# Mutating a minibinder against a UspA domain protein

The target was a UspA domain protein, with the sequence: MQNILVGYDGSPSARHAVTFAVDLARRFDARLHVLVVARAPDWGAIELERREMVDYELRHANEVLDEVKARLASSNEYPAFDLVIGQPAKEIVLYAEQHDIDHLVVGHRGHTPFDRWLIGSVARQVLAYAPCAVTIVRDPSTMKKRQAKSGQHAADERPLV

The starting minibinder was: MEFSKEQLDVLLQFLNNAVDASKKYGIPMNVIYDGKSALVFLYNPKGELKDAPVSLKASMSAEEIKEKLDKALEKAIEAYKQ

Backbone model:
């Protein structure tokens, strides 16, 4: 294993994804790549509004990049950090193709908790199109004290018998 | 109960060992990991999950985890040789 990519957006699951990617890279002396994607809006009929939205997203993405650089500053990994503008899943997949990525790591969800029970749209698209194996990392804090409630989807609830 | 360092190391070693199979045969592989368990998905040549994903739990020994992963990869490679 030579090249590992982690997509990073600053979310809780993405932070756990970075931890997993660091452990994997360190164990096999692989190069770690950290990619932050500034979202480009697909809509916006007025050029000024699109530029202001891109400037906002770029500023936010730079803050995210600075945070992860600081988080990994004491690491012996010396990651390749990059920031690109575009659609997150598309840019992550393109980066993986261009840099011969052997393993891709992403968080289960981004910042939006809309579908807490489902894999987020970025993770789903990455799973569909990635040119290499993918690890989806979940935030473990959601599993501790609610297992008794969520574990009751057993045979009694299925329509067949 | 979370994976021990020994159990996690077995998973990481498997991911490294699987790189050649993934590149050589084009076997799609995905993992869902939450620190307490892992699900490893190995797809057939049609891109289908014909077999159940490999379920790894912190209650398993490191040797049991290794054996389950190695058997699953061997089976996936055999499906591509047909």
């Amino acid at each position: 294993m030579q090249n590992i990519l982690v997509g990073y957006d600053g979310s809780p699951s993405a932070r756990h994804a970075v931890t997993f990617a660091v452990d994997l890279a360190r164990r096999f002396d692989a190069r770690l790549h950290v990619l932050v994607v500034a979202r480009a809006p697909d809509w916006g009929a007025i050029e000024l509004e699109r530029r202001e939205m891109v400037d906002y997203e770029l500023r936010h993405a730079n803050e995210v990049l600075d945070e992860v650089k600081a988080r990994l500053a004491s690491s012996n990994e010396y990651p390749a950090f990059d920031l690109v503008i575009g659609q997150p899943a598309k840019e992550i997949v393109l980066y993986a193709e261009q840099h011969d990525i052997d393993h891709l790591v992403v968080g289960h969800r981004g910042h939006t908790p809309f579908d807490r029970w489902l894999i987020g749209s970025v993770a789903r698209q990455v799973l569909a199109y990635a040119p290499c194996a993918v690890t989806i990392v979940r935030d473990p804090s959601t599993m501790k004290k609610r297992q008794a409630k969520s574990g009751q989807h057993a045979a009694d609830e299925r329509p067949l018998v | 109960m979370e994976f021990s360092k020994e159990q996690l190391d077995v998973l990481l070693q498997f991911l490294n060992n699987a790189v050649d199979a993934s590149k050589k045969y084009g076997i799609p592989m995905n993992v869902i990991y939450d620190g307490k368990s892992a699900l490893v998905f190995l797809y057939n040549p049609k891109g289908e999950l014909k077999d159940a994903p490999v379920s790894l739990k912190a209650s398993m020994s490191a040797e049991e985890i290794k054996e389950k992963l190695d058997k699953a990869l061997e089976k996936a490679i055999e499906a591509y040789k047909q």

All structures and effects described here were predicted by computation and judged at the modelled interface, not measured.

## The first helix and the second strand

Predicted binding worsened with the mutation Q13Y. In the binder's first helix, Q13 had hydrogen-bonded to target R27 and rested against target F28. With tyrosine, the complex could not be modelled reliably, perhaps because a rigid ring could not reproduce the flexible amide's hydrogen bond. The starting sequence remained the working design.

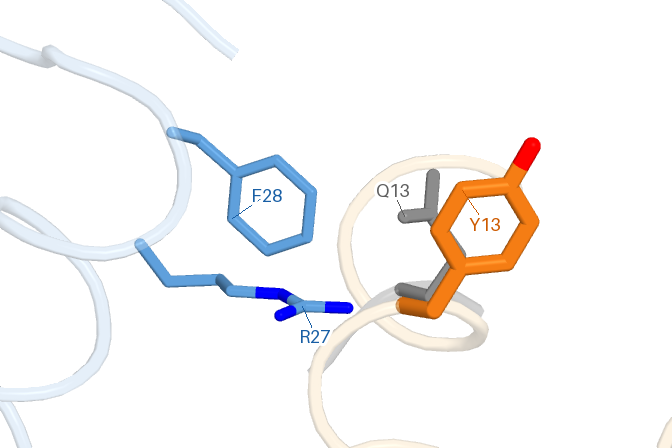
Q13Y beside target R27 and F28, with the old side chain in gray, the new one in orange and target residues in blue. The close-ups each come from a single predicted structure, whose polar contacts are dashed; only those that persist from model to model count as bonds in the text.

The L39E variant was evaluated next, and the predicted effect was strongly beneficial. Position 39, in the binder's second strand, made no lasting contact with the target as either leucine or glutamate, so the contacts did not explain the gain. L39E entered the working design.

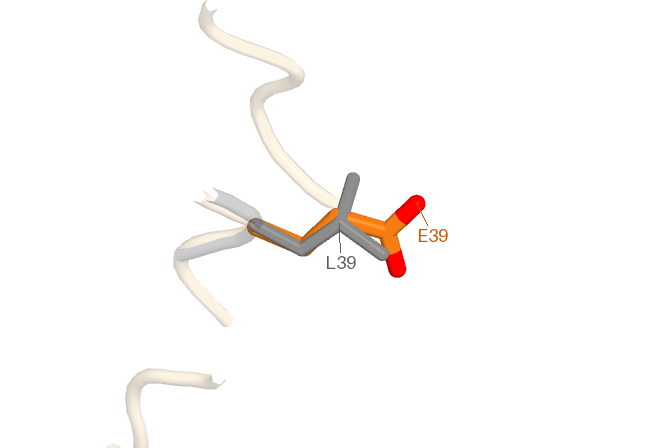
L39E, with no target residue near enough to be drawn.

Mutant L15F showed greatly diminished binding in the prediction. Binder L15, in the first helix, had nestled against target F20, L24 and H103, whereas the mutant had no dependable placement on the target. This largely hydrophobic patch probably suited leucine's shape better than a broad, flat ring. Leucine was retained.

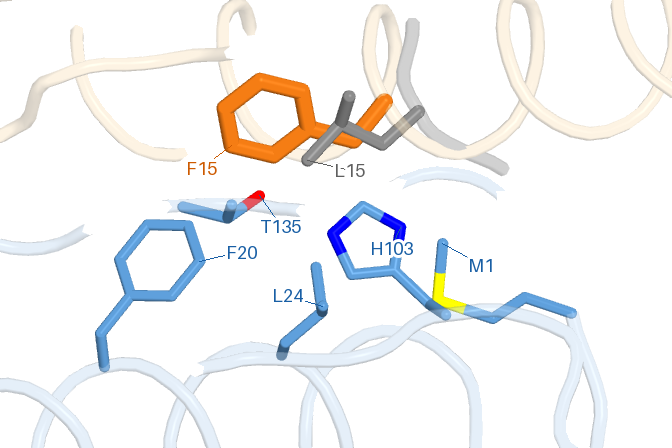
L15F among target M1, F20, L24, H103 and T135.

If the binder took on N16L, its engagement with the target was expected to be severely impaired. The neighbouring helix residue N16 had hydrogen-bonded to the backbone of target M1 while touching target F28. Leucine is similar in size but cannot make that bond, which may explain why no credible complex emerged. The mutation was discarded.

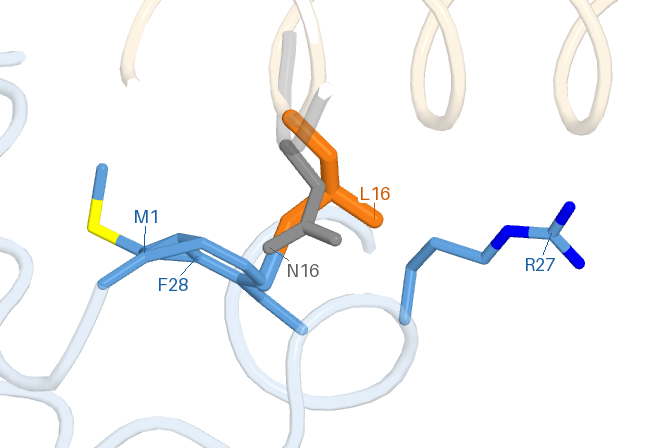
N16L near target M1, R27 and F28.

## The first strand and the helix face

Modelled binding fell sharply with I32T. Binder I32 lay in the first strand, which paired with a target strand, and its side chain leaned on target R138. Threonine left the binding arrangement uncertain. It keeps isoleucine's branched shape but introduces a hydroxyl, so the site may have needed a nonpolar surface against the arginine's hydrocarbon stem. Isoleucine stayed.

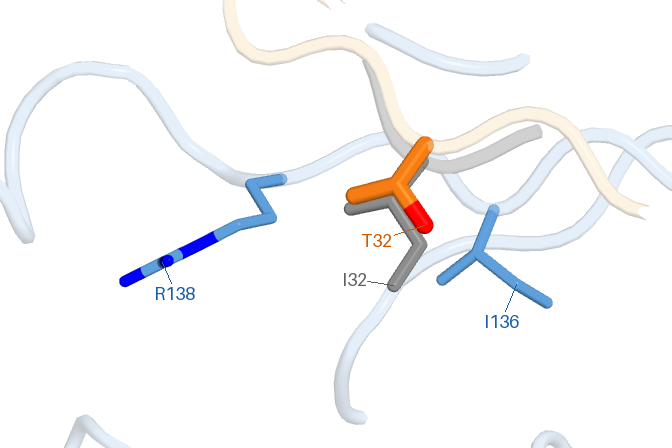
I32T near target I136 and R138, with the variant overlaid on the earlier design's pose.

For the Q13W variant, the computed verdict was strongly detrimental. Glutamine's hydrogen bond to target R27 and its contact with target F28 again gave way to an unreliable model. Together with the tyrosine result, this suggested that a nearby target phenylalanine was not reason enough to install an aromatic ring. Q13 was kept.

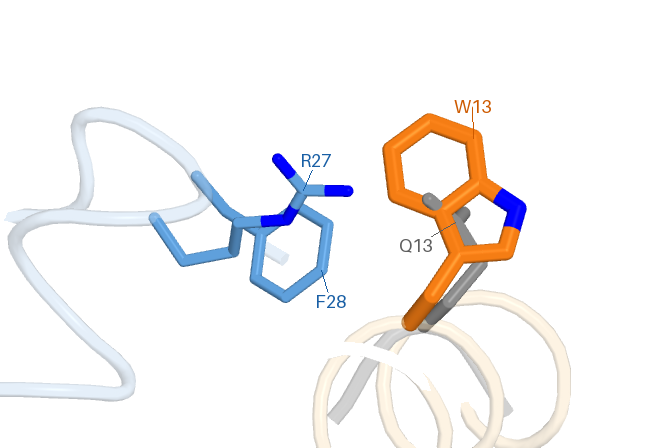
Q13W beside target R27 and F28.

Mutant L12F had enhanced predicted binding. Binder L12, in the first helix, had lain against target F20, D23, L24 and R27. Phenylalanine maintained those contacts and also reached target F28, so the larger ring plausibly covered this helical surface more completely. L12F joined L39E in the working design.

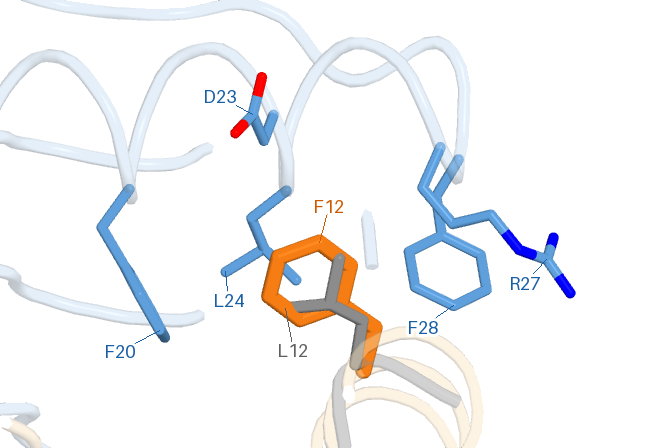
L12F against target F20, D23, L24, R27 and F28.

With N17D, I27T and M29F together, the binder was expected to engage the target better. Binder positions 17, in the helix, and 27, in a loop, had no persistent target contact before or after. In the first strand, M29 had touched target A133 and formed a backbone hydrogen bond with target V134. F29 lost that bond but lay against both A133 and H103 of the target, while binder N30 gained a hydrogen bond to the V134 backbone.

Elsewhere, binder D9 no longer packed against target R27, and binder L15 lost touch with target H103. The ring's wider reach may have helped, but no variant separated the three mutations. All were carried forward.

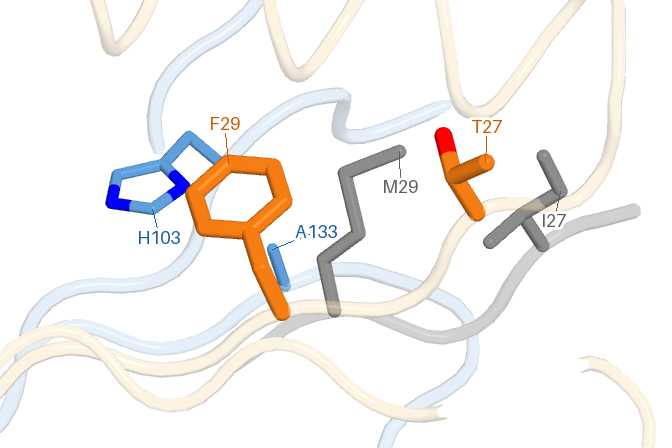
M29F and I27T, shown with target H103 and A133.

## The hydrophobic patch and positions behind it

Binding was predicted to worsen greatly with F12I. Binder F12 had spanned the target surface from F20 to F28, but the isoleucine variant could not be placed with any certainty. Since leucine had been workable here, lost size was unlikely to be the whole cause. Isoleucine branches next to the backbone, which may have suited both the helix and the patch poorly. F12 remained.

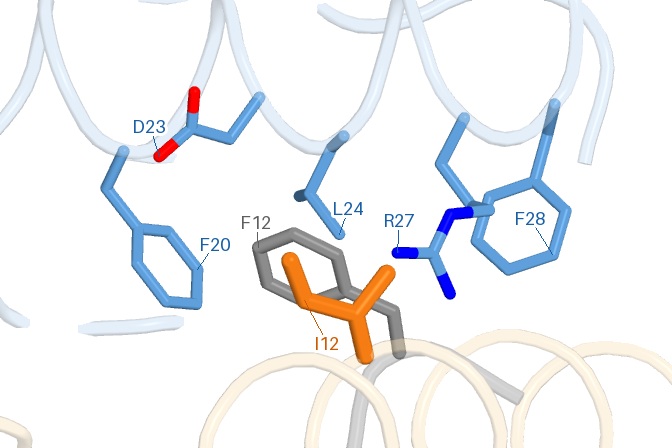
F12I facing target F20, D23, L24, R27 and F28.

The L42V variant was judged inconsequential for predicted binding. Neither side chain at this position in the binder's second strand touched the target consistently, in keeping with the neutral result. The working design was unchanged.

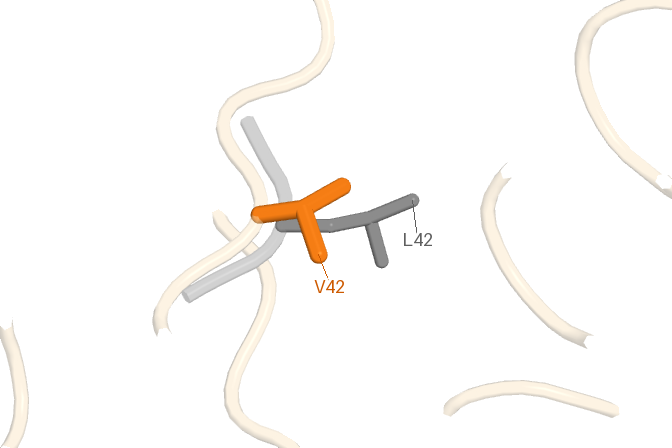
L42V, with no target residue within drawing distance.

The mutant combining F12L, L15F and Y43R showed much diminished computed binding. Returning binder position 12 to leucine kept target F20, L24 and R27 in reach but gave up D23 and F28. Binder F15 added target H103 to leucine's contacts with F20 and L24. In a binder loop, R43 only grazed target L127, where tyrosine had made no stable contact. The loss could not be assigned to one mutation, although it agreed with the earlier single changes at positions 12 and 15. None was adopted.

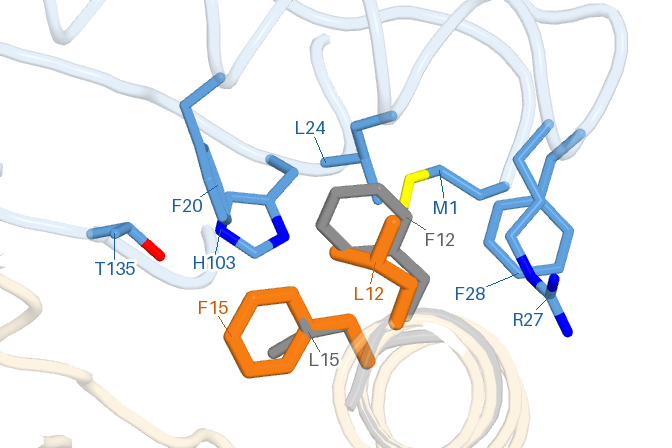
F12L and L15F near target residues including F20, L24, R27, F28 and H103.

## The paired strands and their surroundings

If the binder took on Y33K, its engagement was expected to be impaired. In the first strand, Y33 had set its ring against target F20 and V137 and formed backbone hydrogen bonds with target I136 and R138. The lysine variant adopted a different pose, in which K33 touched target L127, hydrogen-bonded to its backbone and paired backbone to backbone with target V134. The ring may therefore have helped hold the strands in register. Tyrosine was retained.

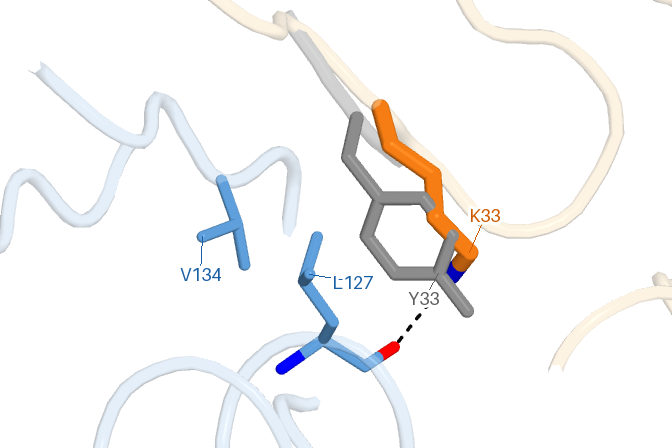
Y33K with target L127 and V134, with the old binder overlaid on the new pose.

Predicted binding dropped steeply with V31W. Binder V31, mid-strand, had formed backbone hydrogen bonds with target V134 and I136 and rested on target T135. Tryptophan kept these, reached target F20 and added a hydrogen bond to T135. Binder V19, K23 and I32 also gained contacts, but binder Q13 lost target F28, and binder Y33 lost target V137. The bulky ring may have displaced its neighbours at a cost the new contacts did not repay. Valine stayed.

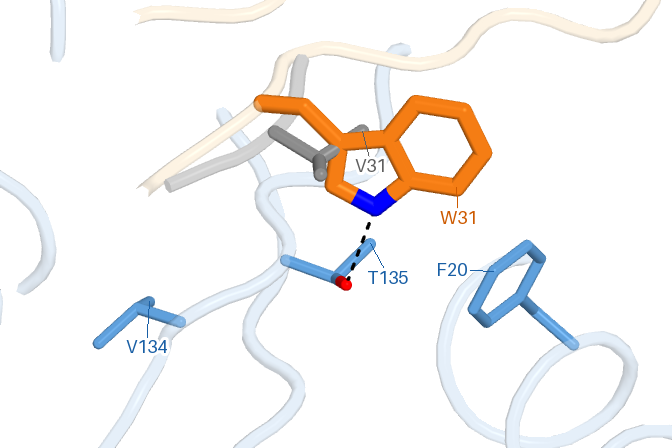
V31W beside target F20, V134 and T135.

For the I32V variant, the computed verdict was little change. Valine only brushed target I136 and R138, where isoleucine had packed against R138. Binder D34 also lost its contact with R138, while binder K23 settled against target D102. Valine and threonine are nearly the same shape, so the contrast with I32T, though tested in an earlier design, pointed to polarity more than size. The working design kept I32.

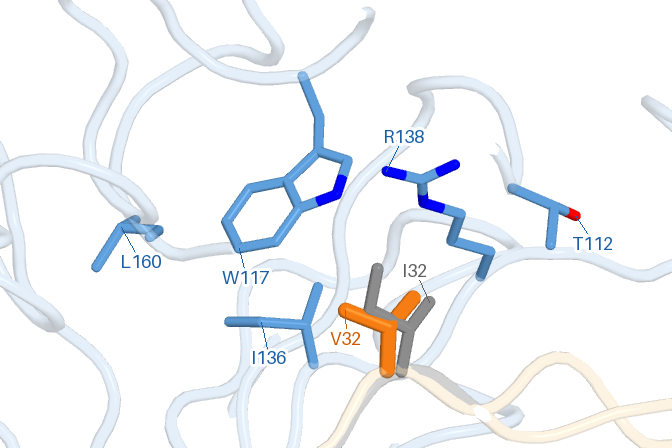
I32V among target T112, W117, I136, R138 and L160.

Mutant Y33A had greatly diminished modelled binding. Alanine preserved the backbone hydrogen bonds to target I136 and R138 but lost the ring's contacts with target F20 and V137. Gains elsewhere, including a salt bridge between binder D34 and target R138, did not compensate. Strand pairing apparently needed the support of side-chain packing, and Y33 was kept.

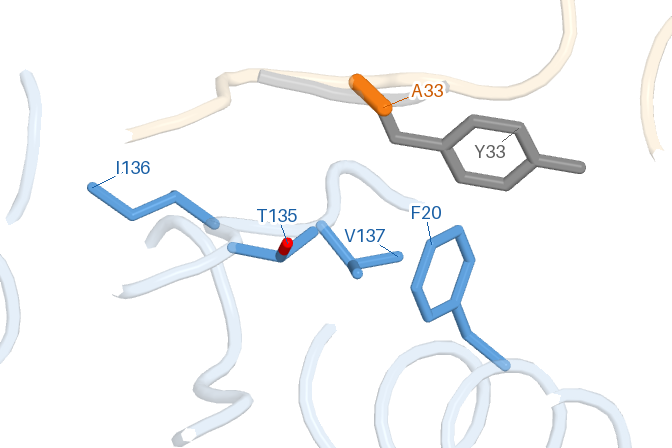
Y33A near target F20, T135, I136 and V137.

With E48R, the binder's engagement was expected to be roughly preserved. This binder loop position made no sustained target contact with either charge, which probably explains the tolerance. The mutation was not carried forward.

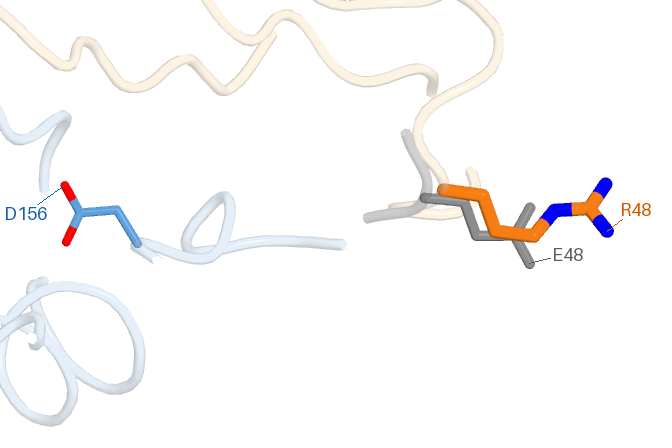
E48R, shown with target D156.

Computed binding worsened with V31P. Proline still touched target T135 and hydrogen-bonded through its backbone to target I136, but valine's bond to target V134 disappeared. Proline has no backbone NH to donate, so weakened strand pairing was the likely cause. Binder D9 and I32 picked up contacts with target R27 and I136, respectively, without offsetting the loss. V31 remained.

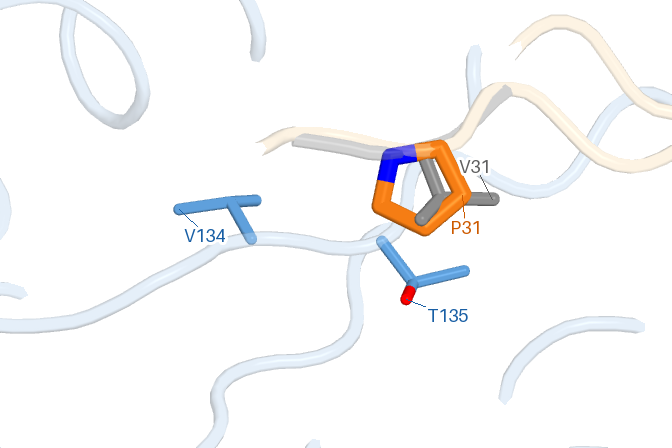
V31P next to target V134 and T135.

## The helix face as a whole

The variant combining F12L, Q13E and L15F was predicted to be strongly detrimental. Binder F12 and L15 had covered target F20 and L24, while binder Q13 had hydrogen-bonded to target R27. No trustworthy complex was obtained after the changes. Glutamate might in principle pair with that arginine, but its effect could not be separated from two mutations already disfavoured. The set was rejected.

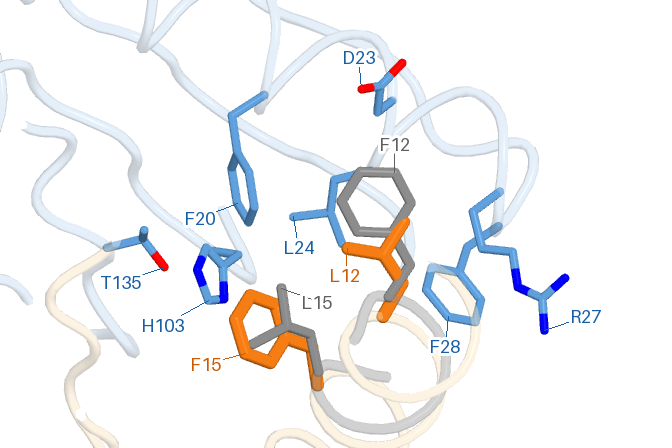
F12L and L15F near target residues including F20, D23, L24, R27, F28 and H103.

## What the target asked of a binder

The best design carried L12F, N17D, I27T, M29F and L39E. It was predicted to bind far better than the start, with a confidently modelled interface.

Its sequence was: MEFSKEQLDVLFQFLNDAVDASKKYGTPFNVIYDGKSAEVFLYNPKGELKDAPVSLKASMSAEEIKEKLDKALEKAIEAYKQ

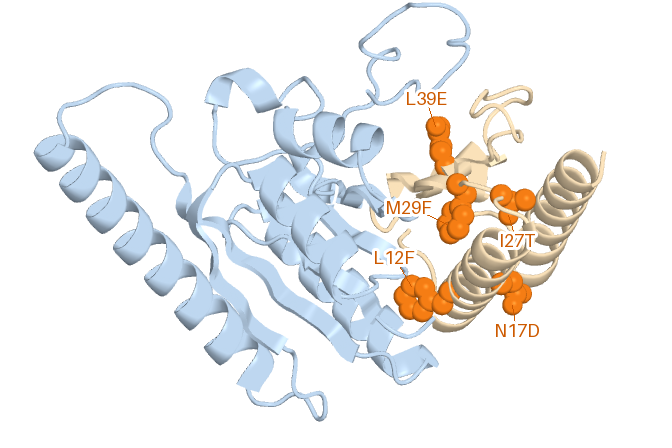
The whole final complex, with the target in pale blue, the binder in pale orange and side chains that differ from the start as orange spheres.

Along the binder's helix, the predictions favoured phenylalanine at 12 and leucine at 15 over target F20 and L24. They also favoured amides at 13 and 16, hydrogen-bonding to target R27 and the backbone of target M1. Salt bridges from binder D9 to target R27 and binder K23 to target D102 flanked these contacts, though neither was tested by mutation.

Along the binder's strand, the predictions favoured intact backbone pairing with target V134, I136 and R138, supported by a compact valine at 31, a nonpolar residue at 32 and tyrosine at 33 against target F20 and V137. Binder F29 reached target H103 and A133, but was tested only in combination. Glutamate at binder position 39 was strongly favoured without any evident contact.

The predictions argued against isoleucine at binder position 12, aromatic rings at 13, 15 or 31, leucine at 16, proline at 31, threonine at 32, and trading the ring at 33 for lysine or alanine.